Antibody Fv mutations against a DUF7683 domain-containing protein

Target, a DUF7683 domain-containing protein from Mycobacteriaceae: MLSWWLQGFDRTTERLVQETHLPRLTVAAIRAILNVDDDIPVEPFDFDIPNLDAVRALAAYADEPAAIDETLIYQLGCYEAS

Starting Fv, with VH and VL each numbered sequentially: VH: QVQLQQSGPELVRPGASVKMSCKASGYTFGKEEMHWVKQRPGQALEWIGMIVIEWGYATLNQKFRGKATLNVDKSSNTAYMQLSSLTSEDSAVYYCARYFLLRLYWGQGTTLTVSS VL: DIQMTQSPASLSASVGETVTITCRASENINKFVTWYQQKQGKSPQLLVYNADILAEGVPSRFSGSGSGTQFSLKINSLQPEDFGGYFCQHKSPSYVTFGGGTKLEVK

Predicted structure:
Amino acid sequence: MLSWWLQGFDRTTERLVQETHLPRLTVAAIRAILNVDDDIPVEPFDFDIPNLDAVRALAAYADEPAAIDETLIYQLGCYEAS
Amino acid sequence: QVQLQQSGPELVRPGASVKMSCKASGYTFGKEEMHWVKQRPGQALEWIGMIVIEWGYATLNQKFRGKATLNVDKSSNTAYMQLSSLTSEDSAVYYCARYFLLRLYWGQGTTLTVSS
Amino acid sequence: DIQMTQSPASLSASVGETVTITCRASENINKFVTWYQQKQGKSPQLLVYNADILAEGVPSRFSGSGSGTQFSLKINSLQPEDFGGYFCQHKSPSYVTFGGGTKLEVK
């Protein structure tokens, strides 16, 4: 089963250090927030998130509030739930 | 941490095809994107296309449609690029590069020489 | 697709000088610009990513700046090892664009 995750990575180590499930996120919201053209599939990509406003907009689709750490690089990805 | 090993240099005749490989090793998190880049001597880098190894999803620069074909062997984490209908304009160094977290990690390059 | 216009194409400078290389994007790309150094016959080496974050191990005389459509790489107090090629990169989800490159030569 595929689900959407907001993932924060340490800039230096490149390790995943923060992960937030986004169960209410829709493809339409992704395209609007990240400005993704309709002819590009969203599931294959890890999207680099351009600014903190976009990170906050995506984080609103989480069930639990997520702390946003300005020192991390954030990506949005579609992954198999385990 | 990620290391990319590209196949050796190629010397081929015009009109032939060639297939190059790029083997990735090391730990990665997320979907691995493998990009291919052309550089003729003394010239700028030119993006050919990319493939997501986990999904097999590929996209090409329009300039290289019909010229380049990208494939992947998921079991060996190896990406392949085939170039067809070779001409002298295809003589270049070809790089594979893995994209992760806003940066490309580059292979050592494969030199292709197309000569009559 | 977004175009990256890099200038100058070539630049002559002496050791100890300060130089600036620029890239202009054809539309707003936020801070999604990465800078590389490329010595002749070698693979590119990362300098700066996300417009202004210096990569690990890169000397502090290198710096990047900009957002939106205008981006710069600055090299303070050039050292002999700094001569070579430089280029910017932008990546979107489905493609990559490189600047035309700058050849930095010793005067």
């Amino acid at each position: 089963m595929l689900s959407w995750w907001l993932q924060g990575f340490d800039r230096t180590t490149e390790r995943l250090v923060q992960e937030t499930h986004l169960p209410r996120l829709t493809v339409a919201a992704i395209r609007a927030i990240l400005n993704v053209d309709d002819d590009i599939p969203v599931e294959p990509f890890d999207f680099d998130i351009p600014n903190l406003d976009a990170v906050r907009a995506l984080a609103a689709y989480a069930d639990e509030p997520a702390a946003i750490d300005e020192t991390l690089i954030y990506q949005l990805g579609c992954y198999e739930a385990s | 941490q990620v290391q990319l090993q590209q196949s050796g240099p190629e010397l081929v005749r015009p009109g032939a095809s060639v297939k190059m490989s790029c083997k990735a090793s090391g730990y990665t998190f997320g979907k691995e994107e493998m990009h291919w880049v052309k550089q003729r001597p003394g010239q700028a880098l030119e993006w050919i296309g990319m493939i997501v190894i986990e999904w097999g999803y590929a996209t090409l620069n329009q300039k290289f449609r019909g010229k380049a074909t990208l494939n992947v062997d998921k079991s060996s984490n190896t990406a392949y690029m085939q170039l067809s209908s070779l001409t002298s304009e295809d003589s270049a160094v070809y790089y594979c590069a893995r994209y992760f977290l806003l940066r490309l990690y580059w292979g050592q390059g494969t030199t292709l020489t197309v000569s009559s | 697709d977004i175009q990256m216009t890099q200038s100058p194409a070539s630049l002559s400078a002496s050791v100890g000088e300060t130089v600036t290389i620029t890239c202009r994007a054809s539309e707003n790309i936020n801070k999604f610009v990465t800078w590389y150094q490329q010595k002749q016959g070698k693979s590119p080496q990362l300098l700066v990513y996300n417009a202004d974050i210096l990569a690990e191990g890169v000397p502090s005389r290198f710096s990047g700046s900009g957002s939106g459509t205008q981006f710069s790489l600055k090299i303070n107090s050039l050292q002999p090892e700094d001569f070579g090629g430089y280029f910017c990169q932008h990546k979107s989800p489905s493609y990559v664009t490189f600047g035309g490159g700058t050849k930095l030569e010793v005067k």

All structures and binding outcomes here are computed predictions, not measurements.

1. Is predicted binding tighter, looser or the same with VL D52N? Result: About the same. Neither Asp nor Asn at this CDR-L2 position makes steady contact with the target, though elsewhere VH Val52 picks up target Phe45. The starting design remains the reference.

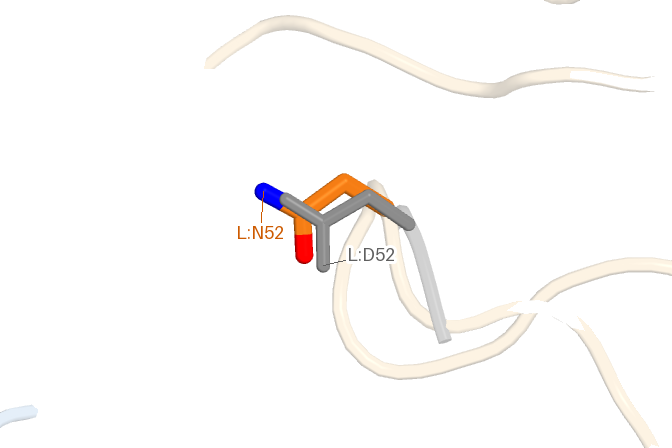
VL D52N, with no target residue near enough to draw; close-ups show old side chains in gray, new ones in orange and target residues in blue. Throughout, dashed lines are the polar contacts of just the one model drawn; some don't hold up in repeat predictions, and the text doesn't count them.

2. Is the VL N30Y mutant predicted to lose affinity? Result: No, it gains predicted affinity and becomes the reference. In CDR-L1, VL Asn30 rests against target Pro50. Tyr keeps that contact and adds a hydrogen bond to target Asn35, while VH Lys31 gains contact with target Tyr79. Aromatic rings pair well with proline, which may contribute alongside the longer reach.

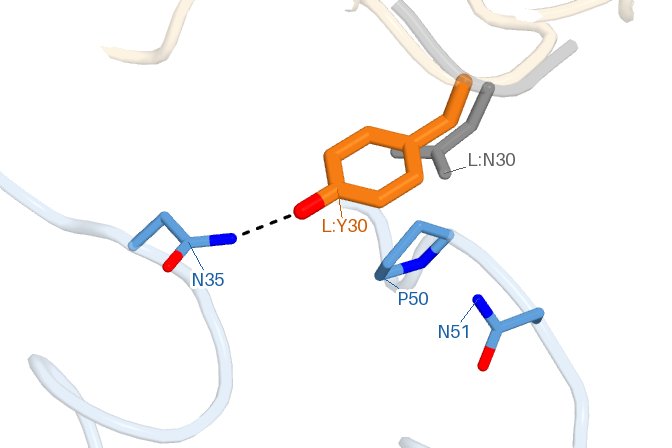
VL N30Y with target Asn35, Pro50 and Asn51.

3. Does VH Y57V sacrifice predicted binding strength? Result: Yes, a great deal, so the reference stays. VH Tyr57 in CDR-H2 spans target Pro41, Pro44 and Phe45, whereas Val reaches only Pro44. VH Lys31 also stops packing against target Phe45. Val is probably too small to cover this nonpolar patch.

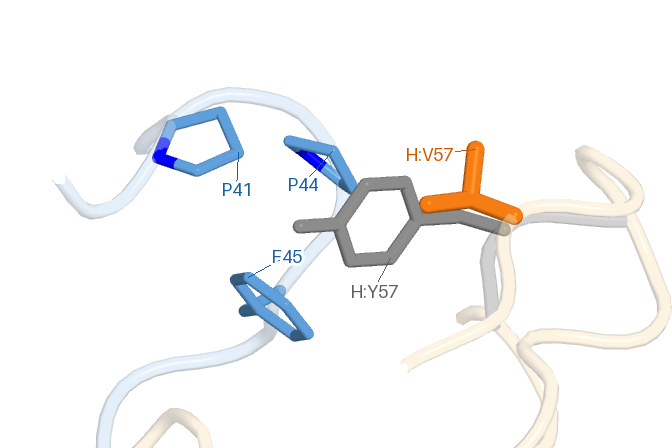
VH Y57V with target Pro41, Pro44 and Phe45.

4. Is modelled binding tighter, looser or the same with VH R103M/VL S94Y? Result: Much looser, and neither mutation is kept. In CDR-H3, VH Arg103 forms a salt bridge with target Glu14, which neutral Met only grazes. In CDR-L3, Tyr replaces the faint contacts of VL Ser94 with packing against target Val36, Ile40 and Phe45. VH Leu101 and Leu102 both lose target Ile73. The missing charge, the added bulk or both could be responsible.

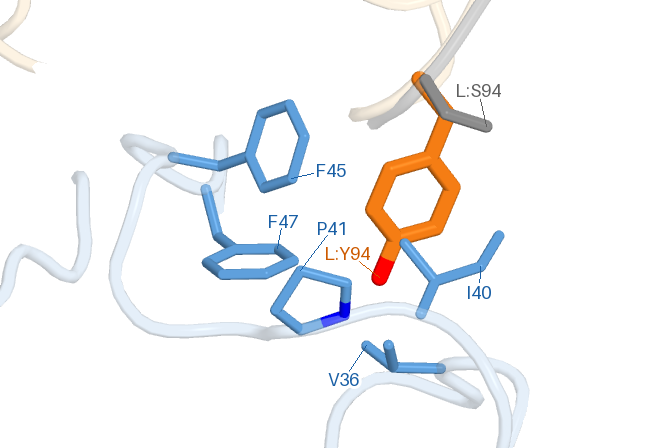
VL S94Y with target Val36, Ile40, Pro41, Phe45 and Phe47.

5. Is the VL F32N mutant expected to lose affinity? Result: Yes, predicted affinity is lost, and Phe stays. VL Phe32 in CDR-L1 lies against target Asp48, Ile49 and Pro50, but Asn holds no steady contact. VL Tyr30 also loses its hydrogen bond to target Asn35. The few contacts gained elsewhere apparently cannot replace the ring's broad surface.

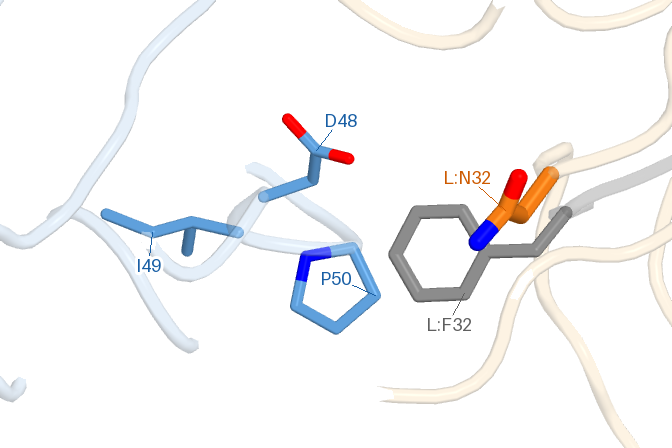
VL F32N with target Asp48, Ile49 and Pro50.

6. Does VH V52I/VL I53L sacrifice computed binding strength? Result: No, computed strength improves, making this mutant the reference. In CDR-H2, VH Val52 only brushes target Pro44, while the larger Ile settles against Pro44 and Phe45. In CDR-L2, Leu firms up the marginal contact of VL Ile53 with target Arg11. Both plausibly fill small gaps, but their contributions cannot be separated.

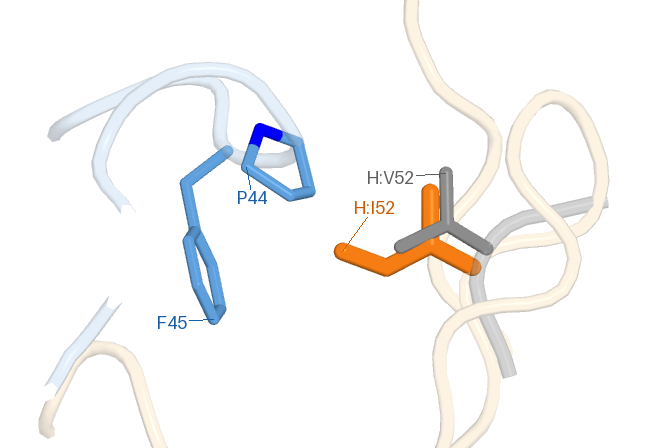
VH V52I with target Pro44 and Phe45.

7. What is the predicted verdict on VH I53R: tighter, looser or the same binding? Result: About the same, leaving the reference unchanged. Neither Ile nor Arg at this CDR-H2 position engages the target steadily, which may be why a charge is tolerated. VH Tyr27 loses its contacts with target Glu14 at no evident cost.

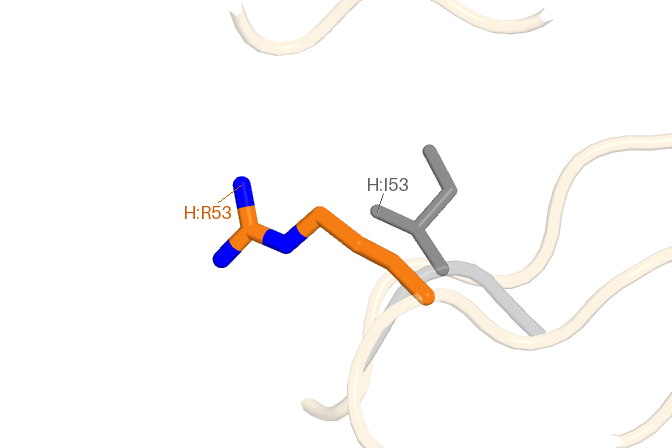
VH I53R, with no target residue near enough to draw.

8. Does the VH Y99I/L102P mutant lose predicted affinity? Result: Yes, by a wide margin, and it is dropped. In CDR-H3, VH Tyr99 hydrogen-bonds to and packs against target Asp48, while VH Leu102 meets target Asp48 and Ile73. Ile makes no lasting contact, and Pro only skims those two residues. The lost hydroxyl, the reduced packing and proline's constraint on the loop could all contribute.

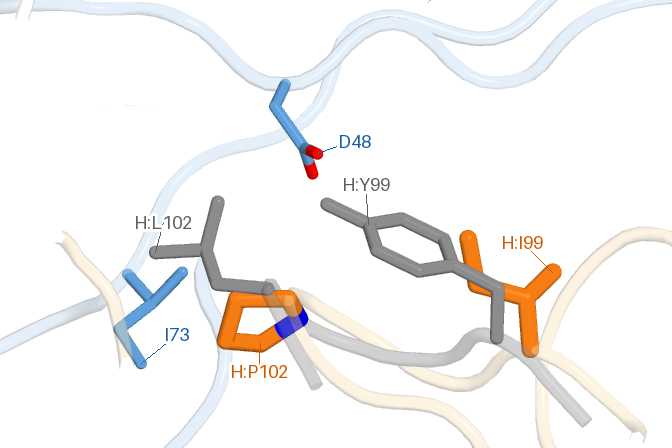
VH Y99I/L102P with target Asp48 and Ile73.

9. Does VL D52N sacrifice predicted binding strength in the current reference? Result: Yes, predicted strength falls, so Asp stays. Again neither side chain has a steady target partner. Elsewhere, VH Tyr27 loses target Glu14, VH Lys31 trades packing against target Tyr79 for Phe45, and VL Ser94 gains target Ile40. These shifts do not clearly explain why a previously neutral mutation now hurts.

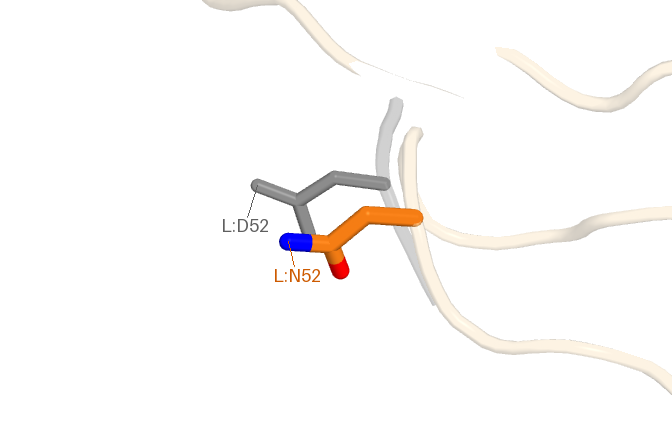
VL D52N, with no target residue close enough to show.

10. Is computed binding tighter, looser or the same with VH E32N/VH I53R/VL S94G? Result: Tighter, and all three mutations enter the reference. VH positions 32 in CDR-H1 and 53 in CDR-H2 have no steady target contact before or after. VL Ser94 lightly touches target Ile40 and Phe45, and Gly brushes only Phe45. VH Lys31 loses a backbone hydrogen bond to target Asp46. The contacts do not explain the gain, though a more positive Fv might suit this acidic surface.

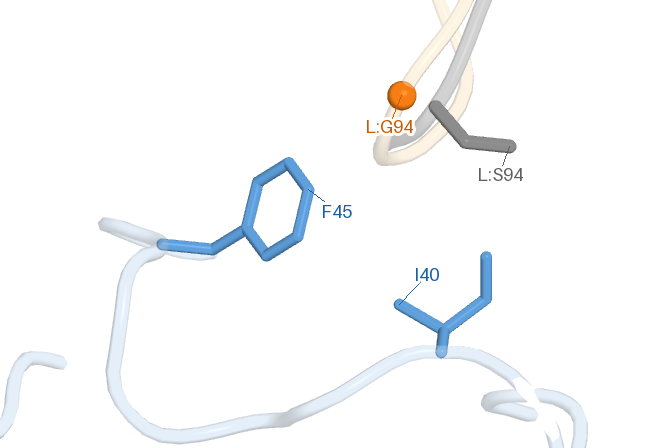
VL S94G with target Ile40 and Phe45.

11. Is the VH Y105K mutant predicted to lose affinity? Result: No, predicted affinity is roughly preserved, and the reference stands. VH Tyr105 in CDR-H3 hydrogen-bonds to target Glu14. Lys forms no steady contact despite its complementary charge, suggesting that the original bond adds little.

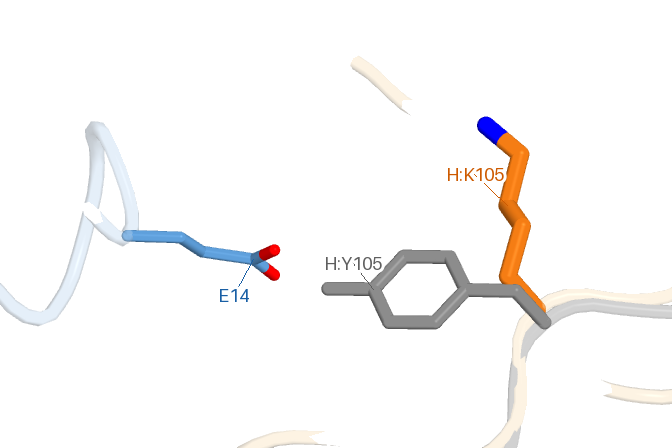
VH Y105K with target Glu14.

12. Does VH Y105A sacrifice modelled binding strength? Result: No, modelled strength is about the same, and the reference keeps Tyr. Ala gives up both the ring and the hydrogen bond to target Glu14, while VH Arg103 gains packing against that glutamate. As with Lys, the tyrosine's contact appears dispensable.

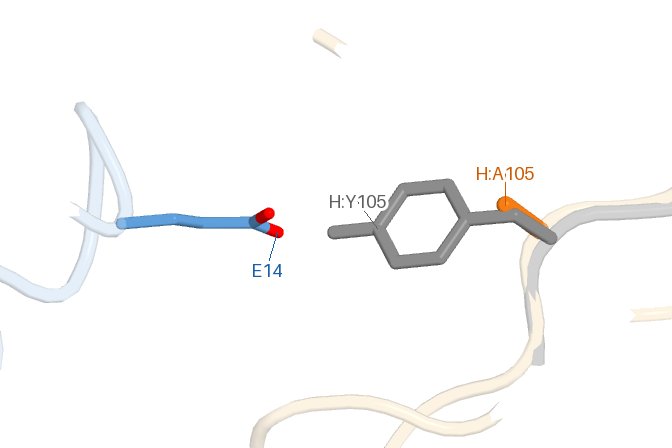
VH Y105A with target Glu14.

13. Is expected binding tighter, looser or the same with VH Y27L/R103F? Result: Looser, so neither is carried forward. VH Tyr27 in CDR-H1 lies against target Glu14 and Arg15 and hydrogen-bonds to the Glu14 backbone; Leu keeps none of this. VH Arg103 bonds to the backbone of target Arg11 and forms a salt bridge with Glu14, which Phe merely grazes. VL Glu56 also loses target Thr12. Stripping polar partners from this target loop is a likely cause, though neither mutation is tested alone.

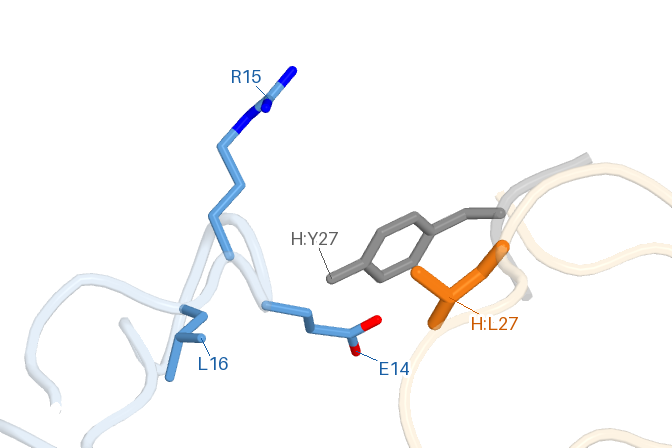
VH Y27L with target Glu14, Arg15 and Leu16.

14. Does the VH Y57H/VL Y30F/VL Y49F mutant lose computed affinity? Result: Yes, computed affinity is lost, and the reference holds. Like the tyrosines they replace, VH His57 covers target Pro41, Pro44 and Phe45, VL Phe30 meets target Pro50, and VL framework residue Phe49 skims target Arg11 and Ile73. These direct contacts leave the decline unexplained. Indirect losses may matter: VH Met50 leaves target Phe45, and VL Glu56 no longer hydrogen-bonds to target Thr12.

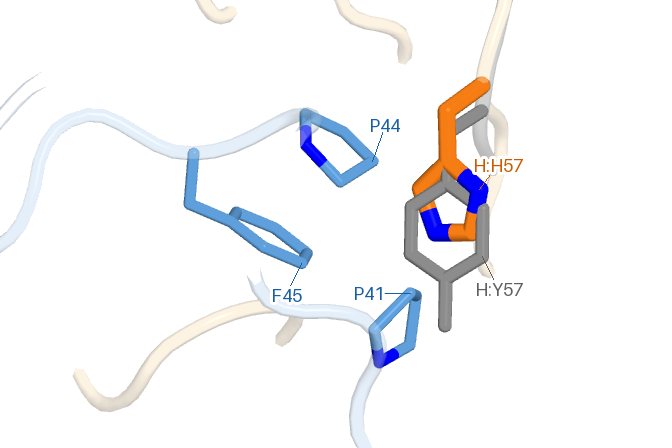
VH Y57H with target Pro41, Pro44 and Phe45.

15. Does VH Y57H/VH L101F/VL F32L sacrifice predicted binding strength? Result: Yes, severely, and the mutant is discarded. Where VH Tyr57 covers target Pro41, Pro44 and Phe45, His here only brushes Pro41 and Phe45. In CDR-H3, replacing VH Leu101 with Phe retains target Phe9 and Ile73 but loses Glu14 and Gln75. VL Leu32 keeps target Pro50 but not Asp48 or Ile49. The salt bridge from VH Lys31 to target Asp46 also breaks. The loss probably reflects poorer fit in several places.

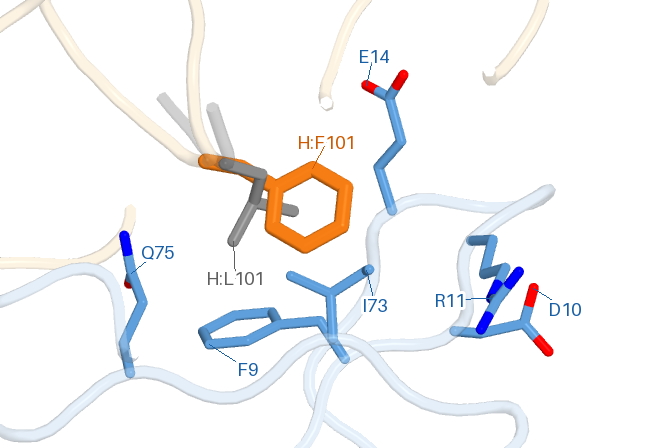
VH L101F with target Phe9, Glu14, Ile73 and Gln75 among the residues drawn.

The best design is mutant 10, which carries VH E32N/V52I/I53R and VL N30Y/I53L/S94G. It is predicted to bind far better than the starting Fv, and its interface is modelled with confidence.

Final sequence: VH: QVQLQQSGPELVRPGASVKMSCKASGYTFGKNEMHWVKQRPGQALEWIGMIIREWGYATLNQKFRGKATLNVDKSSNTAYMQLSSLTSEDSAVYYCARYFLLRLYWGQGTTLTVSS VL: DIQMTQSPASLSASVGETVTITCRASENIYKFVTWYQQKQGKSPQLLVYNADLLAEGVPSRFSGSGSGTQFSLKINSLQPEDFGGYFCQHKSPGYVTFGGGTKLEVK

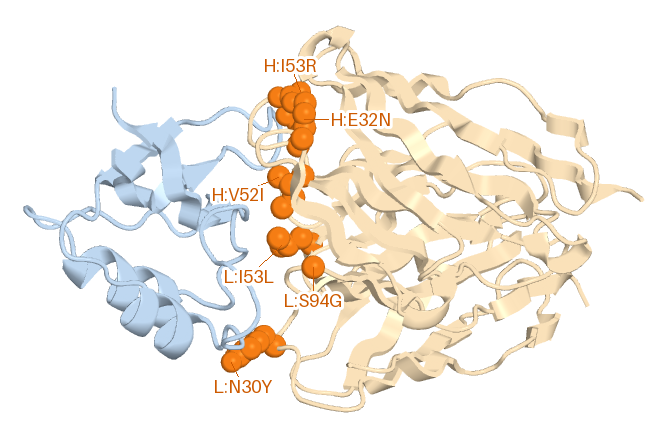
The whole final complex, with the target in pale blue, the Fv in pale orange and side chains that differ from the start as orange spheres.

Against this target, the predictions favor broad side chains lying over its proline-containing loop. The clearest cases are VH Tyr57 on target Pro41, Pro44 and Phe45, VL Phe32 on target Asp48 to Pro50, and VL Tyr30 on target Pro50, each supported by a single mutation. Aliphatic VH Ile52 and VL Leu53 are favored as a pair.

In CDR-H3, the predictions favor keeping VH Tyr99 as a hydrogen-bond donor to target Asp48, VH Leu101 and Leu102 as nonpolar cover for target Ile73, and VH Arg103 as a positive partner for target Glu14, although this evidence comes from combined mutations. VH Lys31 pairs with target Asp46 and bonds to the target backbone, while VH Phe29, Trp55 and Phe100 add aromatic packing; these four are untested. VH position 105 tolerates Lys or Ala, and VH Asn32, VH Arg53 and VL Gly94 are favored as a set.

The predictions argue against shrinking VH Tyr57 or VL Phe32, against combinations that remove the charge of VH Arg103 or the CDR-H3 contacts with target Asp48, and against assuming that a mutation neutral in one design, such as VL D52N, stays neutral in another.